The target, a DtxR family iron (metal) dependent repressor: MNHSDRLGESAEMYLETILLLEKNGKVRSVDIAKSLNVSKPSVNKAMNVLKEMGFVTQETYGEVHLTEAGRQKASDVYNRHEILCDFLEGVLHVSRENAENDACKIEHVVCDETINKIKEFMKK

The starting design, a 90-residue minibinder: SDEALEELVRFFRSQLEKRAKNEKERELAAELGARLRSDFRAALAKGDTARLPGIFAELFRDYAKRTGRKAPPELQHMFLRQLARFQKKQ

Predicted structure:
């Protein structure tokens, strides 16, 4: 686990969390804090970053909504993880448990070219 | 389906077992896995999908209380991904 990476890695986790939670109802800042077991100030800081980037909007009662750009970015983050898991497990035959853990470590540090080449490889 | 739920429970247990520092924590992993199973079944029987993320949050809160160690947010986020996969299989 490496929290010394850029602030963007943390923001990506929060953005994807919103995407994943909204499948099960409205998403408020408190729901994010509970789901990740992080402080309310940490969530507020992350929401401010995501608002500044144009990825979320936030309503009076703390309800959070993805913008179109935010939804696309969150989907890209989720798909990047899935691509890595599929490669590690399906091509390299890494156990599911290790593939999930390794994908979580890799997905934030690998460049888009590498992910795209992995996708191309798996299409063959 | 029951197969998808058992897969989720097994994965949840394995993640906690990998992090267990003693036999008490291994027993806790089994206990929390059983609670995941029963609480998911109850919520699904009622059609209460809004309940599902809360079940994970409660389990990780109890884990932190009984181990003295907070699960990293990244692990909790991993289980939101696992929930999404589970719901695709339904």
């Amino acid at each position: 686990m490496n929290h010394s990476d850029r602030l963007g890695e943390s923001a990506e986790m929060y953005l994807e969390t919103i995407l994943l939670l909204e499948k099960n109802g409205k998403v408020r800042s408190v729901d994010i804090a509970k789901s990740l077991n992080v402080s309310k100030p940490s969530v507020n800081k992350a929401m401010n970053v995501l608002k500044e980037m144009g990825f979320v909007t936030q309503e009076t009662y703390g309800e959070v909504h993805l913008t179109e750009a935010g939804r696309q970015k969150a989907s890209d983050v989720y798909n990047r993880h899935e691509i890595l898991c599929d490669f590690l497990e399906g091509v390299l035959h890494v156990s599911r448990e290790n593939a999930e853990n390794d994908a979580c470590k890799i997905e934030h540090v690998v460049c888009d070219e590498t992910i795209n080449k992995i996708k191309e490889f798996m299409k063959k | 389906s029951d197969e998808a739920l058992e897969e989720l429970v097994r994965f949840f247990r394995s993640q906690l077992e990998k992090r267990a520092k003693n036999e008490k924590e291994r027993e806790l992993a089994a206990e929390l896995g059983a609670r995941l199973r029963s609480d998911f079944r109850a919520a699904l029987a009622k059609g209460d999908t809004a309940r599902l993320p809360g079940i994970f949050a409660e389990l990780f809160r109890d884990y932190a209380k009984r181990t003295g160690r907070k699960a990293p947010p990244e692990l909790q986020h991993m289980f939101l991904r696992q929930l999404a996969r589970f719901q695709k299989k339904q």

The site is mostly helical. The target offers a hydrophobic patch (Met13, Leu20, Leu21, Leu36, Val38), a polar rim (Asn24, Lys34, Ser35, Asn37) and a largely acidic region (Glu16, Glu100, Glu107) that also holds Arg96. The binder lays helix 4 across it, flanked by helices 1 and 3. All structures and outcomes here are computed, so experiments might show something different. Each step alters the working design, the best so far, and only improvements carry forward.

The first step is Ala50Pro in helix 3, where the alanine grazes target Asn24. The predicted verdict is neutral, so alanine stays. Proline and the binder's neighbouring Thr49 both settle against that asparagine, but the extra contact seems to buy nothing.

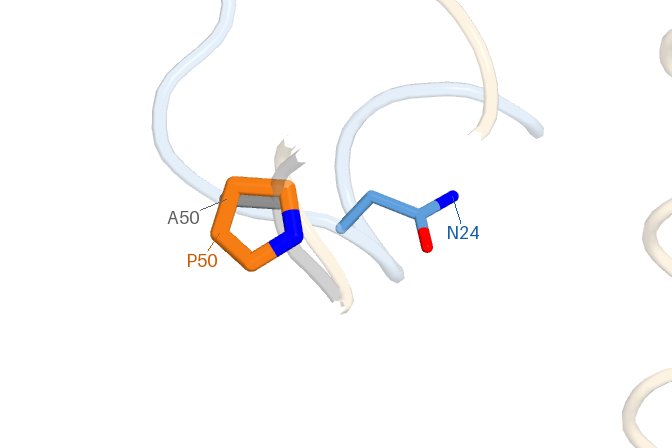
Ala50Pro beside target Asn24, with the old side chain gray, the new one orange and target residues blue. The close-ups each come from a single predicted structure, whose polar contacts are dashed; the description keeps to bonds found in a majority of the models.

Gln76Gly removes a helix 4 side chain that rests on target Leu36. With this change, predicted recognition improves, and glycine is kept. It only skims target Ser35 and Leu36, and some packing elsewhere is lost, so the contacts don't explain the gain. Perhaps the helix seats more comfortably without a side chain here.

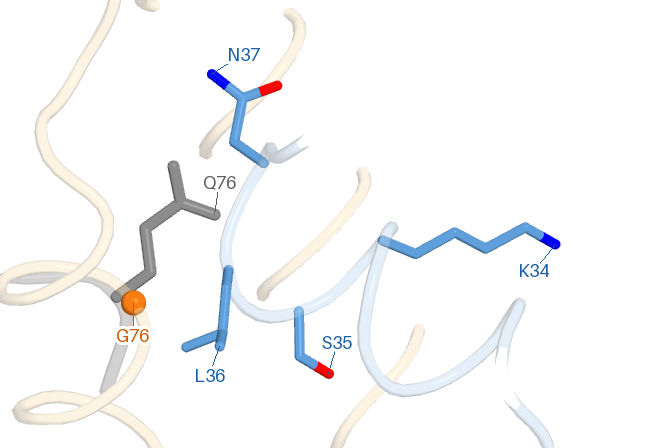
Gln76Gly with target Lys34, Ser35, Leu36 and Asn37.

Next come Glu25Asp in helix 2, Arg61Gln in helix 3 and His77Leu in helix 4. Only the histidine has steady contacts, lying against target Met13 and Glu16 and hydrogen-bonding to the latter. With these adopted, the model holds the target more tightly, and all three stay. Leu77 keeps the packing without the bond, Gln61 brushes target Lys34 and Asn37, and Asp25 has no steady partner. Leucine plausibly suits the greasy methionine, though its share isn't isolated.

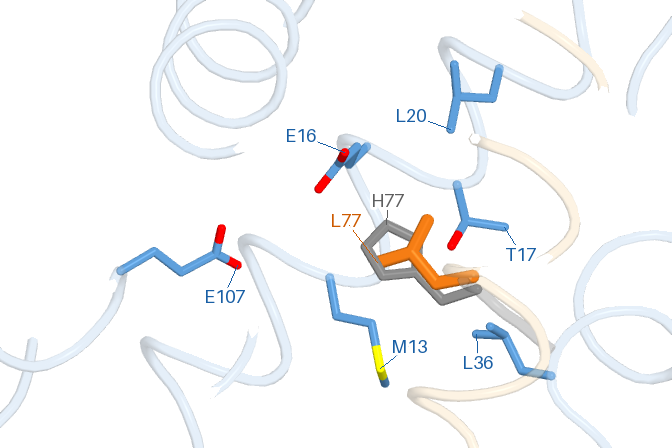
His77Leu with target Met13, Glu16 and their neighbours.

Lys18Arg changes a helix 1 lysine loosely touching target Glu97, Asn98 and Asn101, while Thr49Lys replaces a helix 3 threonine whose backbone bonds to target Asn24. The computed verdict is a gain, and both join the working design. Arg18 hydrogen-bonds to target Asn98, Ala50 takes over the backbone link to target Asn24, and Glu58 meets target Lys34. Arginine's reach may help, as may the rearranged helix 3 contacts.

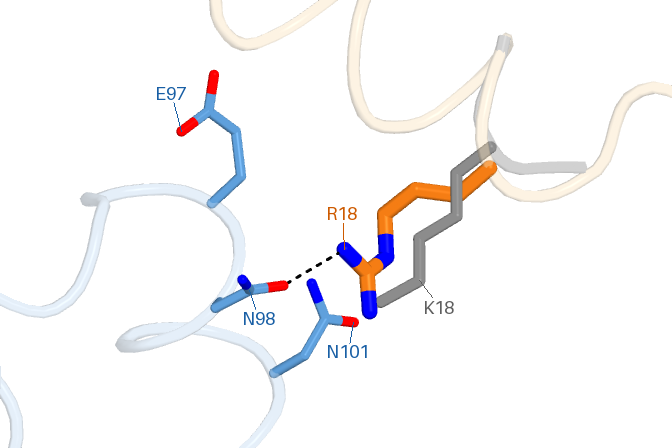
Lys18Arg with target Glu97, Asn98 and Asn101.

Gly76Glu, Arg81Leu and Lys88Tyr all fall in helix 4. The glycine and lysine skim target Ser35 and Tyr78 respectively, while Arg81 forms salt bridges with target Glu16 and Glu107 and a hydrogen bond with target His81. Should these be made, predicted recognition deteriorates sharply. The binder can no longer be placed reliably, so there are no contacts to read. I suspect the cost lies in stripping two acids of their positive partner while adding another acid.

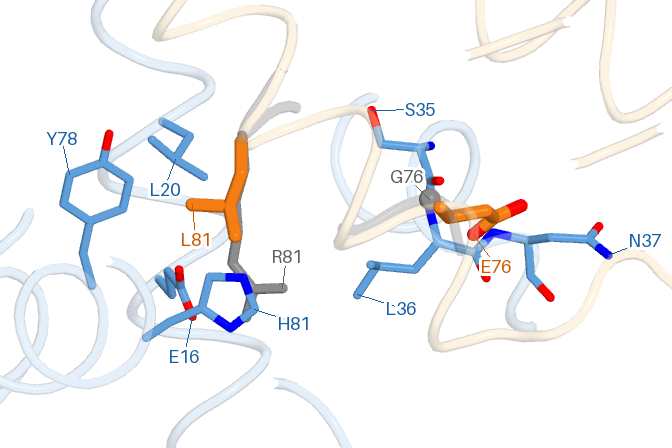
Arg81Leu and Gly76Glu, laid onto the earlier pose, near target Glu16, Ser35 and His81.

Glu58Trp, Ala71Asn and Gly76Thr alter, in turn, a salt bridge partner of target Lys34, a loop residue whose backbone bonds to target Asn37, and the glycine beside target Ser35. The modelled hold is far weaker. Thr76 bonds to that serine's backbone, but Trp58 finds no steady partner and Asn71 loses the loop's bond. One new hydrogen bond apparently cannot repay two lost polar anchors.

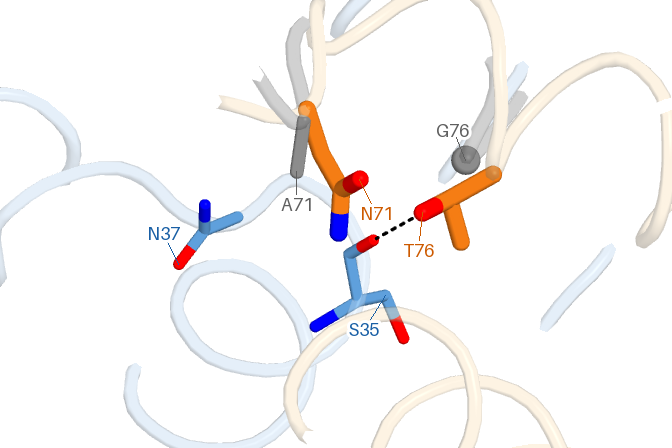
Gly76Thr and Ala71Asn with target Ser35 and Asn37.

Leu80Asp and Arg85Asn return to helix 4, where the leucine nestles among target Thr17, Leu20 and Leu21 and the arginine pairs with target Glu89 and Glu100. The predicted verdict is a loss. Asp80 retains target Leu20 and bonds to target Ser35, while Asn85 bonds to target Tyr78. A carboxylate on a hydrophobic patch and the missing salt bridges could each be responsible.

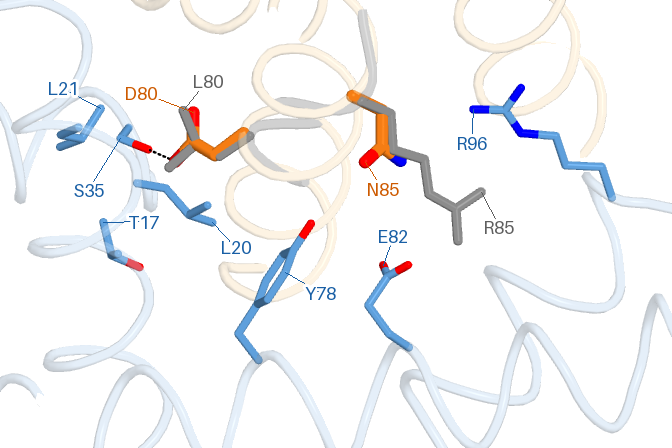
Leu80Asp and Arg85Asn with target Thr17, Leu20, Leu21, Ser35 and Tyr78.

The next step combines Glu7Ile, Pro73Asp and Gln82Ser. In helix 1, Glu7 pairs with target Arg96; in helix 4, Pro73 sits on target Met13, Leu36 and Val38, and Gln82 bonds to target Glu100. Recognition is expected to deteriorate greatly. None of the new residues keeps a steady contact. Aspartate looks ill suited to the proline's nonpolar seat, although all three may contribute.

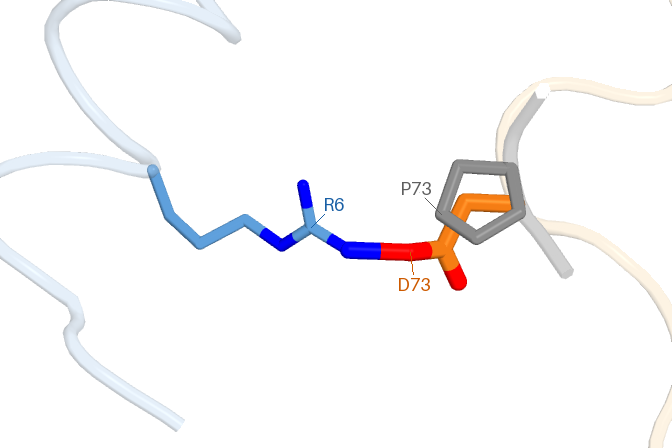
Pro73Asp with target Arg6, the old binder laid onto the new pose.

Glu7Ile now comes with Arg18Pro, changing helix 1's links to target Arg96 and Asn98. Should they be adopted, the target is predicted to be held more weakly. Ile7 leans on the target arginine without pairing charges, and Pro18 has no steady contact. Proline may also distort the helix.

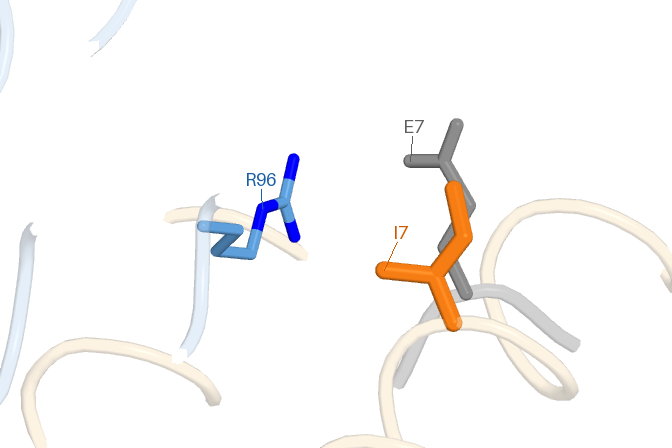
Glu7Ile beside target Arg96.

Ala50Pro, Gly54Gln and Gly76Asn face the rim. Ala50 shares a backbone hydrogen bond with target Asn24, and the glycines graze target Lys34 and Ser35. The computed verdict is a loss. Asn76 bonds to the backbone of target Ser35 and Leu36, but Pro50 lacks alanine's bond, Gln54 makes no steady contact and Glu58 loses its salt bridge. Proline was neutral before that backbone bond existed, so either context or its companions may matter.

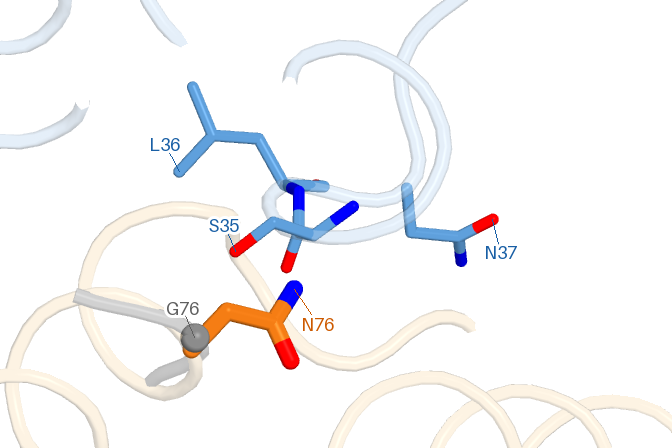
Gly76Asn with target Ser35, Leu36 and Asn37.

Leu77Tyr and Gln82Tyr put rings where leucine meets target Met13 and Glu16 and glutamine bonds to target Glu100. Predicted recognition deteriorates severely. Yet Tyr77 hydrogen-bonds to target Glu16, Glu107 and His108, and Tyr82 to target Arg96, so the local contacts don't explain it. The bulk may shift the binder, since Ala50's distant backbone bond disappears.

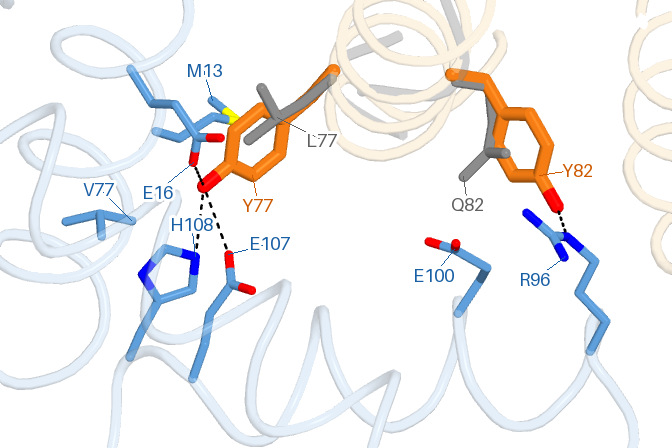
Leu77Tyr and Gln82Tyr with target Glu16, Arg96, Glu100, Glu107 and His108.

Arg18Val, Ala57Pro and Met78Ile change residues of helices 1, 3 and 4 that contact target Asn98, Lys34 and Asn101 respectively. The target is expected to be held more weakly. Ile78 spreads onto target Glu100 and Cys104, and Pro57 onto target Ser35, but the polar links of Arg18 and Gln61 vanish. Added packing probably doesn't compensate, and proline may strain helix 3.

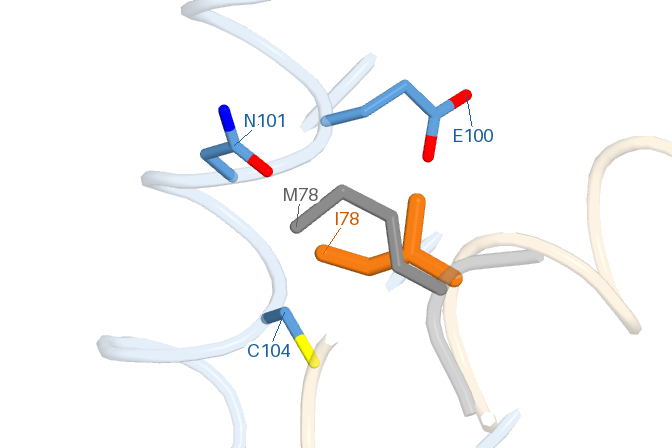
Met78Ile with target Glu100, Asn101 and Cys104.

Glu74Trp and Lys88Trp replace helix 4 residues in light contact with target Met13 and Tyr78. The predicted verdict is a loss. Trp74 reaches target Cys104 and Trp88 holds nothing steadily, while Ala71's backbone bond and Arg85's bridge to target Glu89 go. The large rings may unsettle the existing fit.

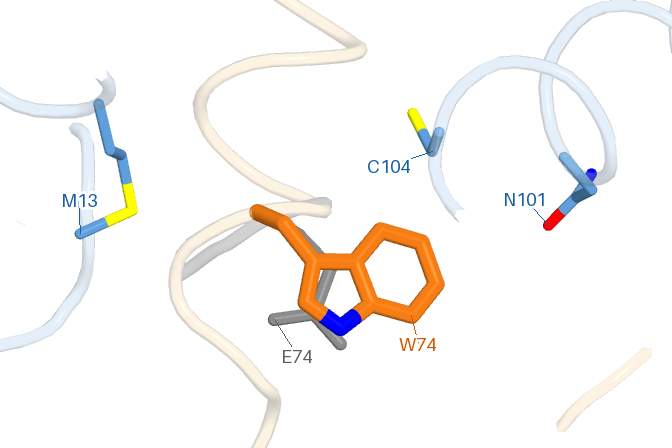
Glu74Trp with target Met13, Asn101 and Cys104.

Arg18Pro returns with Ala84Ile. The arginine bonds to target Asn98, and the helix 4 alanine skims target Leu20 and Tyr78. Should both be made, modelled recognition deteriorates sharply. Ile84 lies against target Leu20 and Lys23, while Pro18 again has no partner. A lost bond and a disturbed helix 1 are plausible causes, though isoleucine may add its own cost.

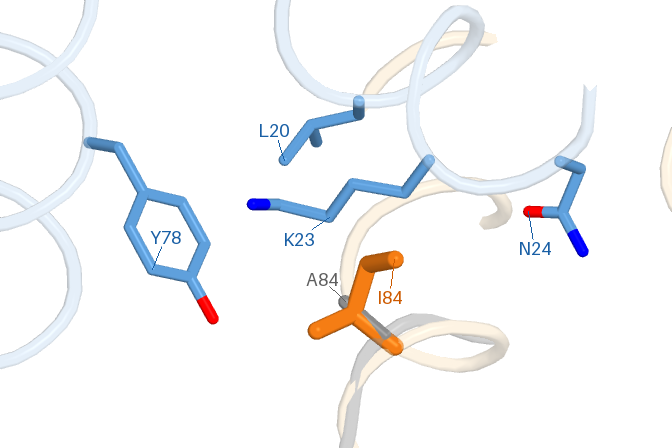
Ala84Ile with target Leu20, Lys23, Asn24 and Tyr78.

Glu7Asp shortens the partner of target Arg96, while Lys49Ser and Ala50His change the residues that respectively brush and bond to target Asn24. The predicted hold is weaker. All three new residues make only glancing contact, and Glu58 leaves target Lys34. Aspartate seems too short for the salt bridge, and helix 3 appears less well anchored.

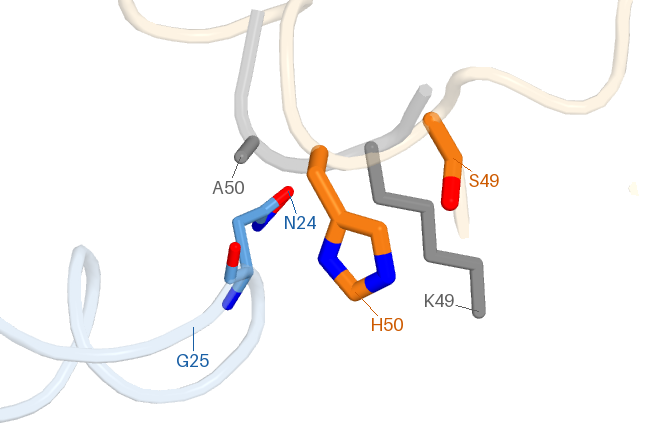
Lys49Ser and Ala50His with target Asn24 and Gly25.

Ala50Leu and Arg81His alter the alanine bonded to target Asn24 and the arginine bridging target Glu16 and Glu107. The computed verdict is a loss. Leu50 trades the backbone bond for packing against target Asn24 and Gly25. The new histidine hydrogen-bonds to target Glu16 but forms neither salt bridge, probably because it is shorter and mostly uncharged.

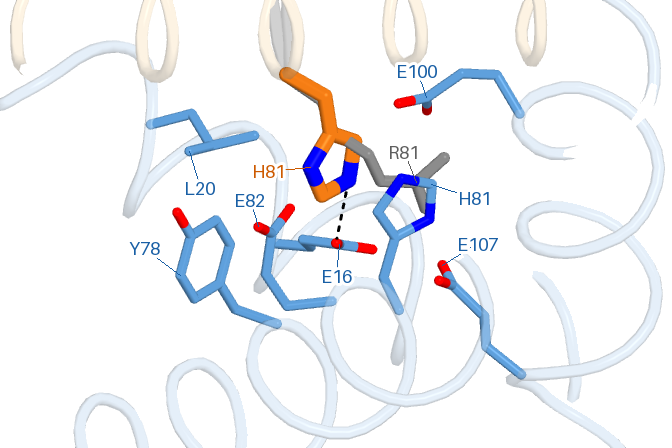
The binder's Arg81His with target Glu16, Tyr78, His81 and Glu107.

Gln61Arg and Ala71Pro change a glutamine that bonds to the backbone of target Lys34 and the loop alanine bonded to target Asn37. Recognition is predicted to deteriorate. Pro71 preserves the loop's bond, but Arg61 merely grazes the target lysine and Glu58's salt bridge is lost. Repulsion between arginine and lysine is a reasonable guess.

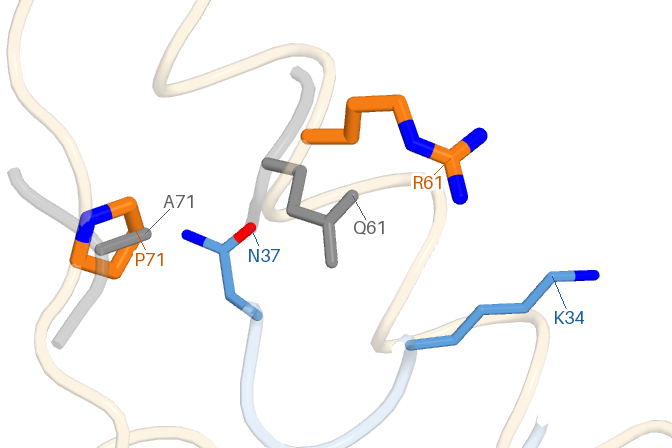
Ala71Pro and Gln61Arg with target Lys34 and Asn37.

The best design overall, predicted to be far better than the start, carries Lys18Arg, Glu25Asp, Thr49Lys, Arg61Gln, Gln76Gly and His77Leu: SDEALEELVRFFRSQLERRAKNEKDRELAAELGARLRSDFRAALAKGDKARLPGIFAELFQDYAKRTGRKAPPELGLMFLRQLARFQKKQ

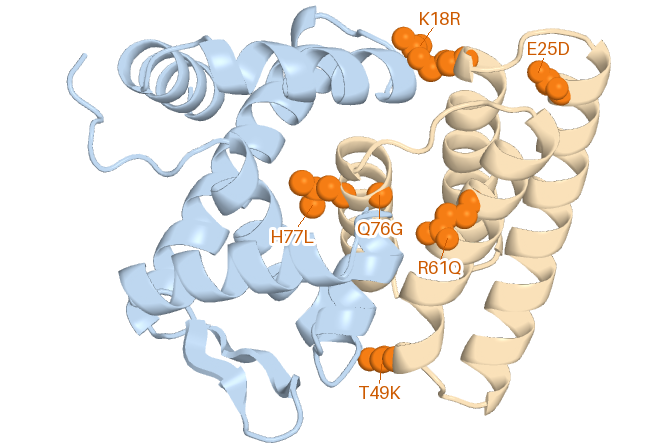
The final complex, with the target pale blue, the binder pale orange and side chains that differ from the start as orange spheres.

For this target, the predictions favor a helix 4 with nonpolar Pro73, Leu77 and Leu80 on the hydrophobic patch, long positive Arg81 and Arg85 facing the acids, and Gln82 bonding to target Glu100. They prefer glycine to glutamine at binder position 76, the only gain traced to a single change; the other preferences are inferred from grouped changes. On the flanks, they favor Glu7 and Arg18 reaching target Arg96 and Asn98, Glu58 and neutral Gln61 at target Lys34, and alanines at 50 and 71 making backbone bonds to target Asn24 and Asn37. They disfavor acids on the hydrophobic patch, added aromatic bulk along helix 4, proline at binder position 18, and extra packing bought at the expense of established salt bridges and hydrogen bonds.